# Replacements in a nanobody against DprA

The target is the DNA processing protein DprA from Alphaproteobacteria.

Target sequence: MLSIDAAAANDRGPRINYAGDLNILGRPAIAVIGARDASEDGKHRSYQLGKQLASRGITVVSGLAAGIDRNALEGAIQAGGKVAAVIGTPIDTAYPAANKRLQELIAANHLLVSQFPNGSRVFPSNFPARNRTMAALTDASVIIEASESSGTLHQAAECKRLGRWLVIAKNMLDNHRAEWPKKFLSYEKCHVLVNTDKLLEAVYGI

Starting nanobody, numbered sequentially rather than by an antibody scheme: QVQLQESGGGLVQPGGSLRLSCAASGTFPPNSLLGWYRQAPGKERELVASISSAGVTAYAESVEGRFTISRDNVKNTLYLQMNSLKPEDTAMYYCRDIRSTSWGQGTQVTVSS

Predicted starting complex, target first:
Amino acid sequence: MLSIDAAAANDRGPRINYAGDLNILGRPAIAVIGARDASEDGKHRSYQLGKQLASRGITVVSGLAAGIDRNALEGAIQAGGKVAAVIGTPIDTAYPAANKRLQELIAANHLLVSQFPNGSRVFPSNFPARNRTMAALTDASVIIEASESSGTLHQAAECKRLGRWLVIAKNMLDNHRAEWPKKFLSYEKCHVLVNTDKLLEAVYGI
Amino acid sequence: QVQLQESGGGLVQPGGSLRLSCAASGTFPPNSLLGWYRQAPGKERELVASISSAGVTAYAESVEGRFTISRDNVKNTLYLQMNSLKPEDTAMYYCRDIRSTSWGQGTQVTVSS
């Protein structure tokens, strides 16, 4: 038998399945993520950041979860920008079901990505894995709102592990909001979000 | 900035194989998302395959199962193994960080019976 192991030694990460325009991967990309049950203020900030990033030619990426994730994608789409969704289900399965139509729009007009083959079961472990893949495919991840128990903290940790930018909304540092940001503030590529211009200067030098 | 040079193209019969190489003048940035593009005459350039520093790969549907992208971060070299080549794969092939704006000279792949 021919040795295939040597040829595959450098392909240790997941292979993604996709629908839509693969050329979107060639654009600057920032993930915007956070709580599924976000505050109205959090949803508004997510939507506005999505619009602002899209207006600057940045692909807005999220996991297509409820709350922060959905609002960021909607803002970018409203601004006429490009988005990508990195999901924890096979391409043809929507979770949450309420996001099915948005998932279909993204698959048709943008980029929908999944590391999970069609026909595979959906496990809870898919979602942390999806978050790690999202970090690997983007230049920065912005966390708008997240509790100490939020799954989005898997993506924060992966950003640090991979040397990607981690961006924390300023109000998450306010008294009594959360303790988790403290463990990331010493990371050299941790940026506190003040405004979009400062964010882009930090990540891209522009 | 890291400069990239393509090589390994050539003339091959349908069903044949080629391995393209992309050599860097320096170290790949740790966050690089590297890729191969191709451009056939009269067509726009298209992304063929990409690979992140974490090994996450993506392939254009037209080449999936036939092409394999890989990177060697020690040698700072990107590869494209192309198997089961078809006349439709005839194009100039380019490598780069897929988020950069510059292009190299490319390497020509011609698949003809």

All structures and binding effects described here are computed predictions, not measurements.

## Glycine 55 to serine, alanine 58 to serine

This mutant is predicted to bind far more loosely than the template, the best design so far, here the starting nanobody. In the binder's CDR2, Gly55 forms a backbone hydrogen bond with target Gly13, and Ala58 rests on target Ile16. The mutant cannot be placed reliably, so contacts offer no explanation.

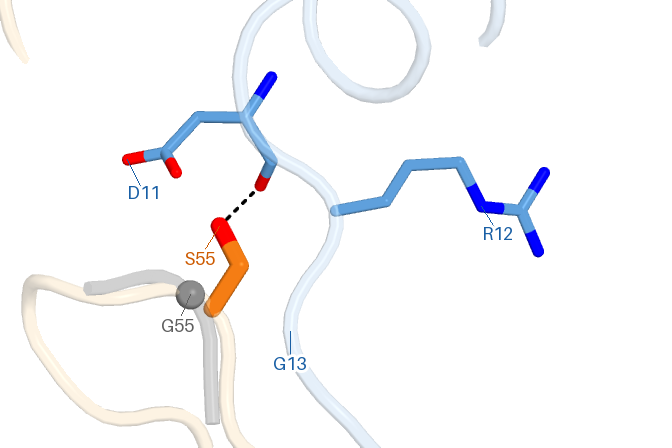
Glycine 55 to serine near target Asp11, Arg12 and Gly13, with the old residue gray, the new orange and the target blue. Only one of the repeated predictions is pictured each time, with dashes for its possible hydrogen bonds; the discussion ignores those that don't recur across predictions.

## Serine 50 to tyrosine, isoleucine 51 to proline, tyrosine 59 to aspartate

These CDR2 replacements greatly weaken predicted binding. Ser50 and Ile51 only graze the target, while Tyr59 lies against target Arg15. No dependable binding mode emerges; proline may distort the binder's strand, but its effect is not isolated.

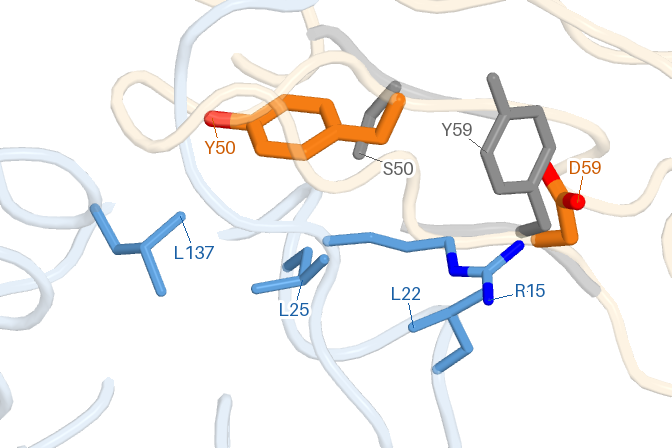
Serine 50 to tyrosine and tyrosine 59 to aspartate, overlaid on the template's pose near target Arg15 and Leu25.

## Glycine 55 to tyrosine, alanine 58 to valine

DprA is expected to find this mutant a tighter partner, and it becomes the template. Where glycine offers only a backbone bond, Tyr55 lays a ring against target Asp11 and Arg12. Val58 keeps alanine's contact with target Ile16 and adds Tyr18 and Leu22, plausibly filling this hydrophobic patch better. Either replacement could supply the gain.

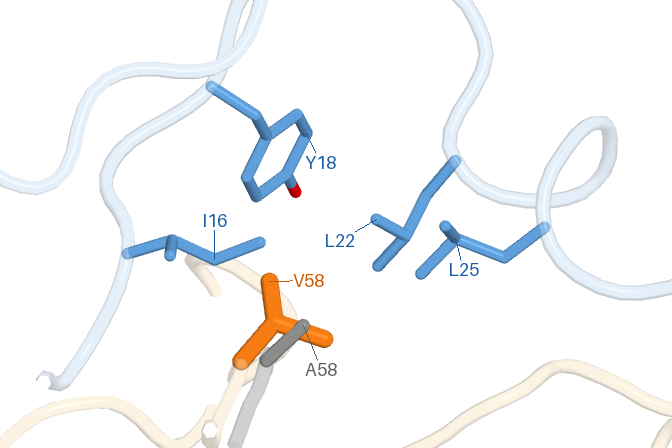
Alanine 58 to valine among target Ile16, Tyr18, Leu22 and Leu25.

## Alanine 54 to serine, isoleucine 98 to glutamine

Computationally, this mutant binds better than the template, and both replacements carry forward. Ser54 touches target Leu162 as alanine does. In CDR3, Gln98 keeps isoleucine's contact with target Gly26 but loses Leu25. Binder Tyr55 gains a backbone bond to target Gly13, while binder Arg99 loses its bond to target Arg27. These trades do not clearly explain the improvement.

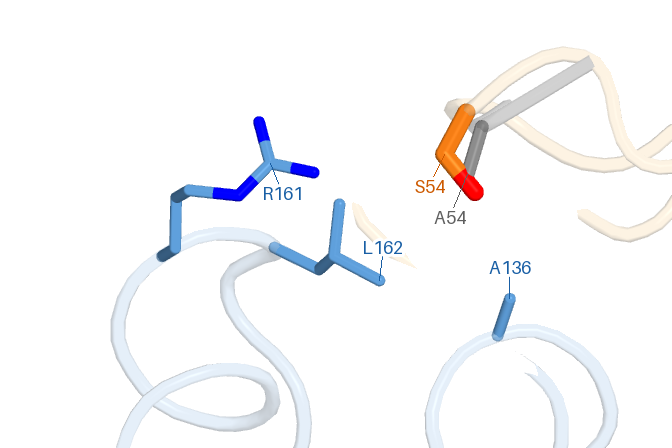
Alanine 54 to serine near target Ala136, Arg161 and Leu162.

## Threonine 57 to tryptophan, tyrosine 59 to glutamine

With these replacements, predicted binding drops sharply. Trp57 preserves threonine's backbone bonds to target Pro14 and Ile16 and adds contacts with Arg12, Gly13 and Arg15. Gln59, however, only brushes target Arg15. Losing the aromatic ring against that arginine may outweigh anything tryptophan adds.

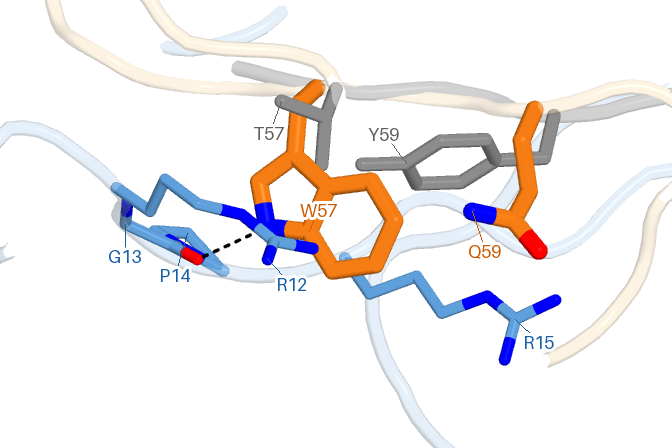
Threonine 57 to tryptophan and tyrosine 59 to glutamine along target Arg12 through Arg15.

## Valine 56 to phenylalanine, arginine 99 to phenylalanine

This mutant is modelled as much looser than the template. Val56 nestles among target Pro14, Ile16 and Leu137, and Arg99 forms a salt bridge with target Asp139. One ring could crowd the first site and the other removes a complementary charge, but without a trustworthy mutant complex these explanations remain guesses.

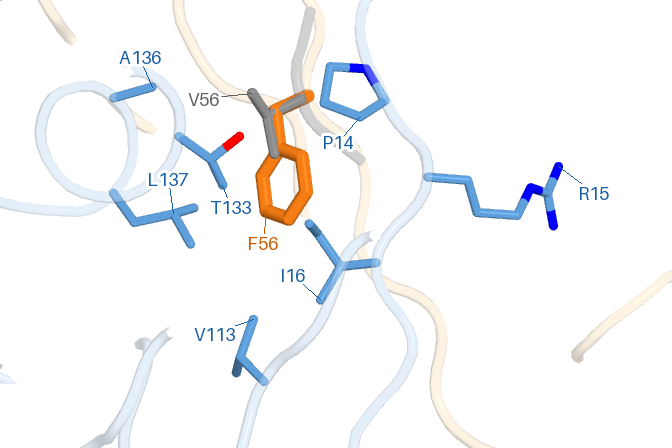
Valine 56 to phenylalanine, overlaid on the template's pose near target Pro14, Ile16 and Leu137.

## Proline 29 to serine, valine 56 to isoleucine, glutamine 98 to arginine

Together these replacements strengthen predicted binding, and all enter the template. Arg98 keeps glutamine's contact with target Gly26, lies along Arg27, hydrogen-bonds to the Leu25 and Leu137 backbones, and pairs with Asp139. Its long, positive side chain seems suited to an acid surrounded by backbone carbonyls. Ile56 retains target Pro14 and Ile16 and trades Leu137 for Thr133. Binder position 29, in CDR1, makes no lasting contact before or after.

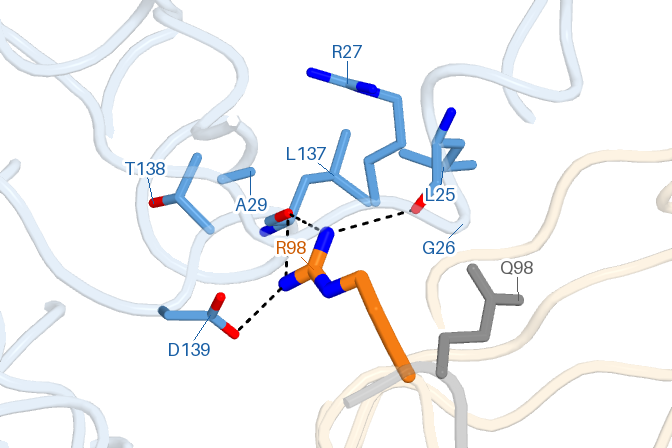
Glutamine 98 to arginine near target Leu25, Arg27, Leu137 and Asp139.

## Tyrosine 55 to glycine, arginine 98 to glutamine

These reversions are expected to make a far looser partner for DprA. Gly55 keeps the backbone bond to target Gly13 but has no ring to cover Arg12. Gln98 still bonds to the target backbone but loses the Asp139 salt bridge. Binder Arg99 takes over that bridge, apparently without making up the loss.

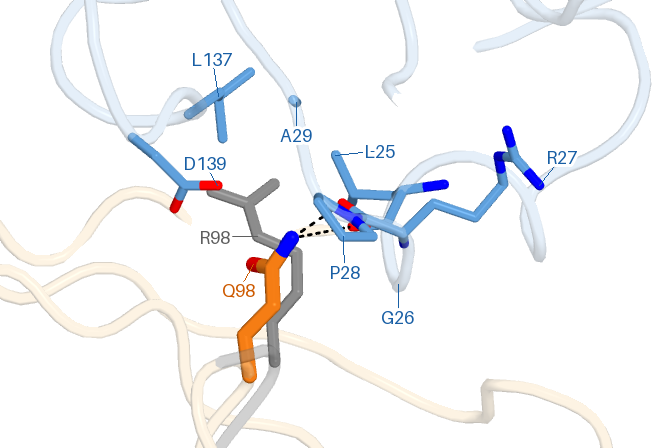
Arginine 98 to glutamine near target Leu25, Gly26, Arg27 and Asp139.

## Isoleucine 56 to lysine, valine 58 to methionine

In computed binding, this mutant compares very unfavorably with the template. Lys56 exchanges target Pro14 for Ala136, while Met58 extends valine's contacts to target Leu25 and Val113. Binder Leu47 loses its contact with target Leu25. A charge in a largely nonpolar site, crowding by methionine, or both may be responsible.

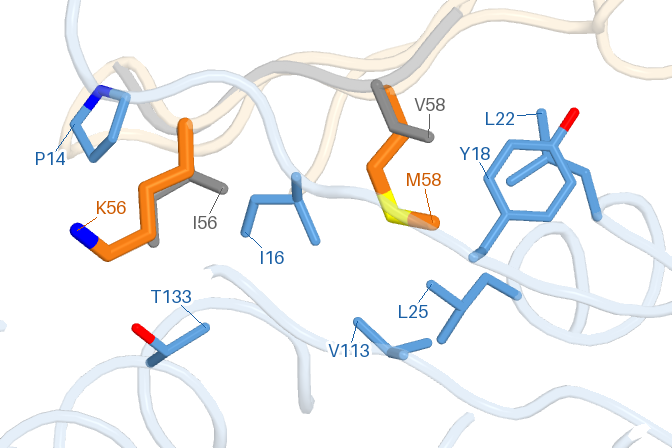
Isoleucine 56 to lysine and valine 58 to methionine near target Ile16, Leu22, Val113 and Thr133.

## Leucine 33 to arginine, tyrosine 55 to tryptophan

Predicted binding falls steeply with this pair. In CDR1, Leu33 sits against target Leu25, whereas Arg33 hardly reaches it, perhaps because charge suits that nonpolar surface poorly. Trp55 holds the backbone bond to target Gly13 but, despite its larger ring, loses Arg12.

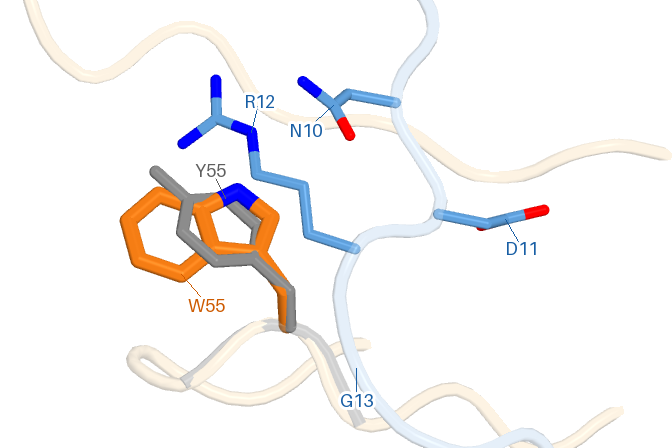
Tyrosine 55 to tryptophan beside target Asn10 through Gly13.

## Isoleucine 56 to valine, arginine 98 to glutamine

This mutant is predicted to be looser than the template. Val56 touches target Leu137 instead of Thr133, and Gln98 gives up target Asp139 and the Leu137 backbone. The decline is smaller than when Gln98 accompanies Gly55, suggesting that the Tyr55 ring matters more than the extra carbon of Ile56.

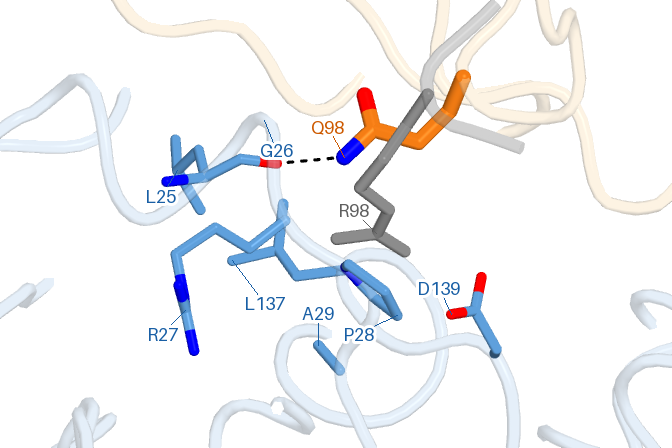
Arginine 98 to glutamine near target Leu25, Gly26, Leu137 and Asp139.

## Valine 58 to alanine, arginine 98 to leucine

These replacements severely weaken modelled binding. Ala58 reaches target Ile16 but no longer Tyr18 or Leu22. Leu98 leans on target Leu25 and cannot supply arginine's hydrogen bonds or charge. Binder Arg99 again picks up the bridge to target Asp139, without a rescue.

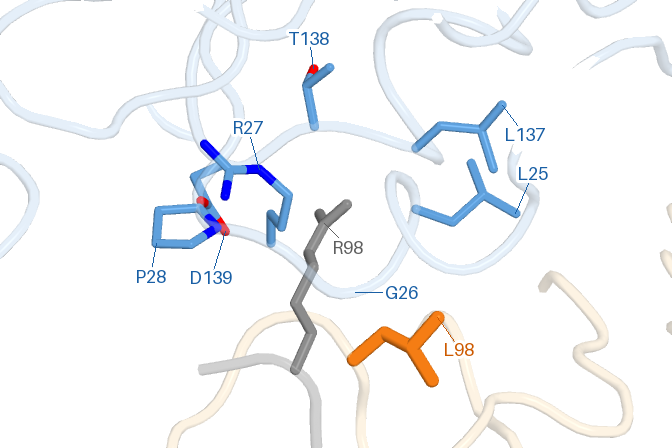
Arginine 98 to leucine near target Leu25, Leu137 and Asp139.

## Proline 30 to glycine, serine 52 to aspartate

DprA is expected to find this mutant a looser partner. Gly30 retains proline's backbone bond to target Arg164. Asp52 turns serine's glancing contacts into packing against target Ala136 and a salt bridge with Arg164. However, binder Asn31 stops resting on that arginine, and binder Val58 loses target Tyr18. These losses, or a more flexible CDR1, may outweigh the new bridge.

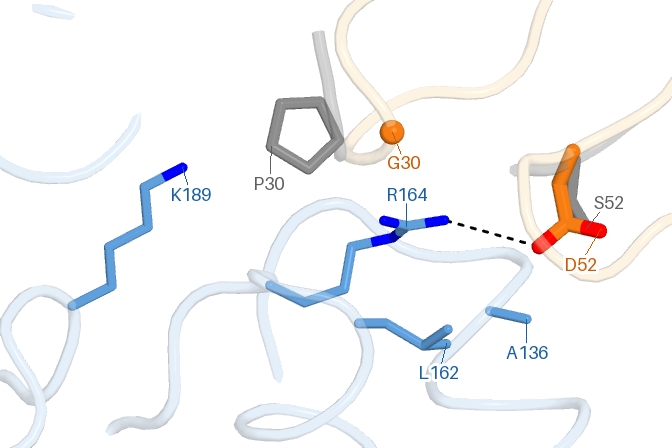
Proline 30 to glycine and serine 52 to aspartate near target Ala136 and Arg164.

## Leucine 33 to isoleucine, valine 58 to glycine

Computationally, this mutant binds less well than the template. Ile33 meets target Leu137 instead of Leu25. Gly58 all but abandons target Ile16, Tyr18 and Leu22, and binder Ile56 also loses target Ile16, probably leaving the hydrophobic patch underfilled.

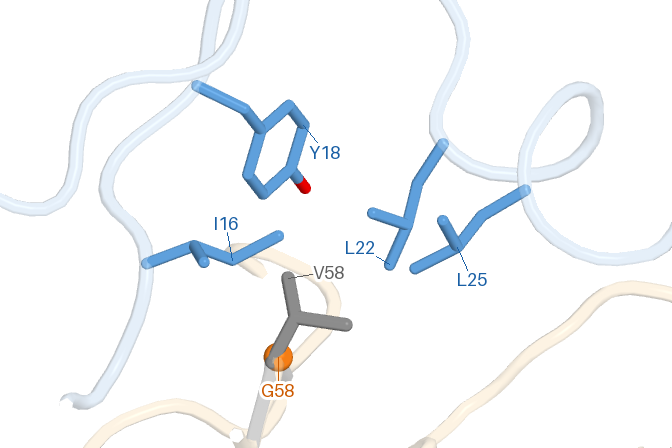
Valine 58 to glycine among target Ile16, Tyr18, Leu22 and Leu25.

## Serine 32 to tyrosine, leucine 33 to isoleucine, tyrosine 55 to glutamine

With these replacements, predicted binding goes down sharply. Tyr32, like serine, only skims target Arg164. Ile33 leaves target Leu25 for Leu137, Thr138 and Arg164. Gln55 preserves tyrosine's contacts and adds target Asp11. The contacts do not account for so large a loss.

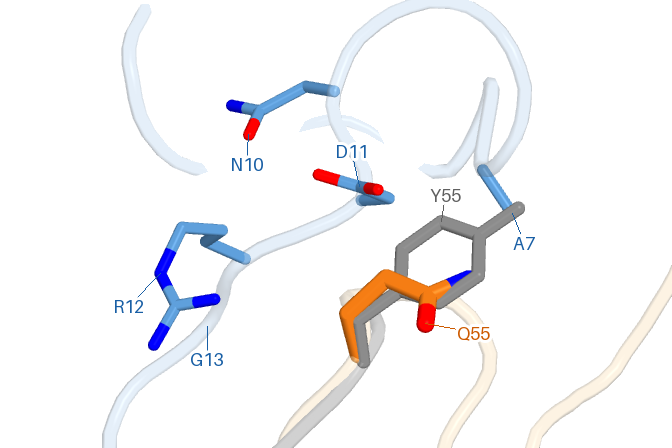
Tyrosine 55 to glutamine near target Asp11, Arg12 and Gly13.

## Serine 52 to glutamine, serine 53 to asparagine

This mutant is modelled as far looser than the template. Gln52 remains marginal to the interface, while Asn53 swaps serine's hydrogen bond to target Arg164 for contact with Leu162. Binder Val58 and Tyr59 lose target Tyr18 and Arg15, respectively, so the larger amides may unsettle CDR2.

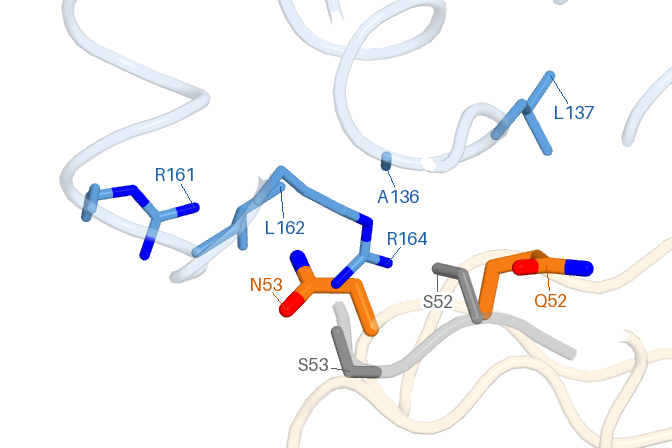
Serine 52 to glutamine and serine 53 to asparagine near target Leu162 and Arg164.

## Valine 58 to phenylalanine, arginine 99 to tyrosine

This pair greatly weakens predicted binding. Phe58 gains target Leu25, Val113 and Leu137 but loses Tyr18. Tyr99 hydrogen-bonds to target Asp139 and touches Tyr204, dropping arginine's bond to the Val203 backbone. The binder shifts, separating its Ile56 and Thr57 from target Pro14, which suggests that the added bulk disrupts backbone pairing.

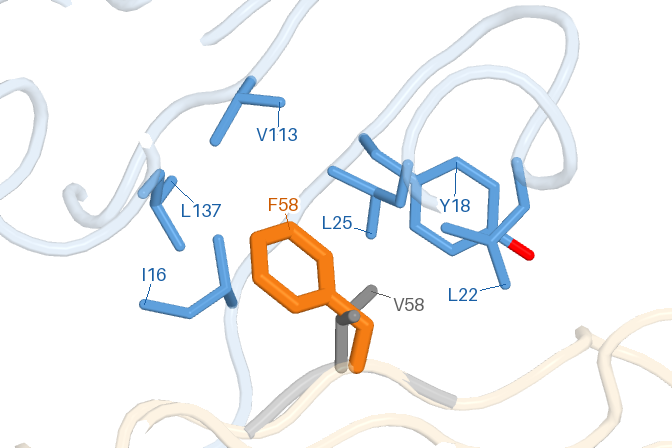
Valine 58 to phenylalanine among target Ile16, Tyr18, Leu22, Val113 and Leu137.

## The final design and what DprA wants

The best design, predicted to bind far better than the start, carries proline 29 to serine, alanine 54 to serine, glycine 55 to tyrosine, valine 56 to isoleucine, alanine 58 to valine and isoleucine 98 to arginine. Its interface is modelled with confidence.

Final sequence: QVQLQESGGGLVQPGGSLRLSCAASGTFSPNSLLGWYRQAPGKERELVASISSSYITVYAESVEGRFTISRDNVKNTLYLQMNSLKPEDTAMYYCRDRRSTSWGQGTQVTVSS

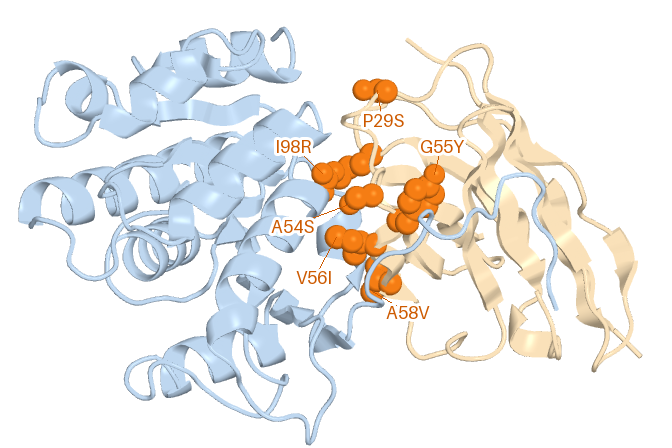
The final complex, with the target pale blue, the binder pale orange and side chains that differ from the start as orange spheres.

The predictions favor a CDR2 whose backbone, at positions 55 and 57, pairs with target Gly13, Pro14 and Ile16. They favor tyrosines at binder 55 and 59 against target Arg12 and Arg15, and medium, branched hydrophobic residues at binder 56 and 58 around target Ile16. In CDR3, arginine at 98 appears best suited to target Asp139 and the nearby backbone, with binder Arg99 alongside. Binder Leu33 and Leu47 cover target Leu25, and the small, polar binder Ser53 bonds to target Arg164.

The predictions disfavor charge at binder 33 or 56, a ring at 56, shrinking or enlarging Val58, enlarging Ser52 and Ser53, and replacing Tyr55, Tyr59, Arg98 or Arg99. Additional contacts alone do not ensure better predicted binding. Because every mutant combines replacements, each single-position preference remains an inference.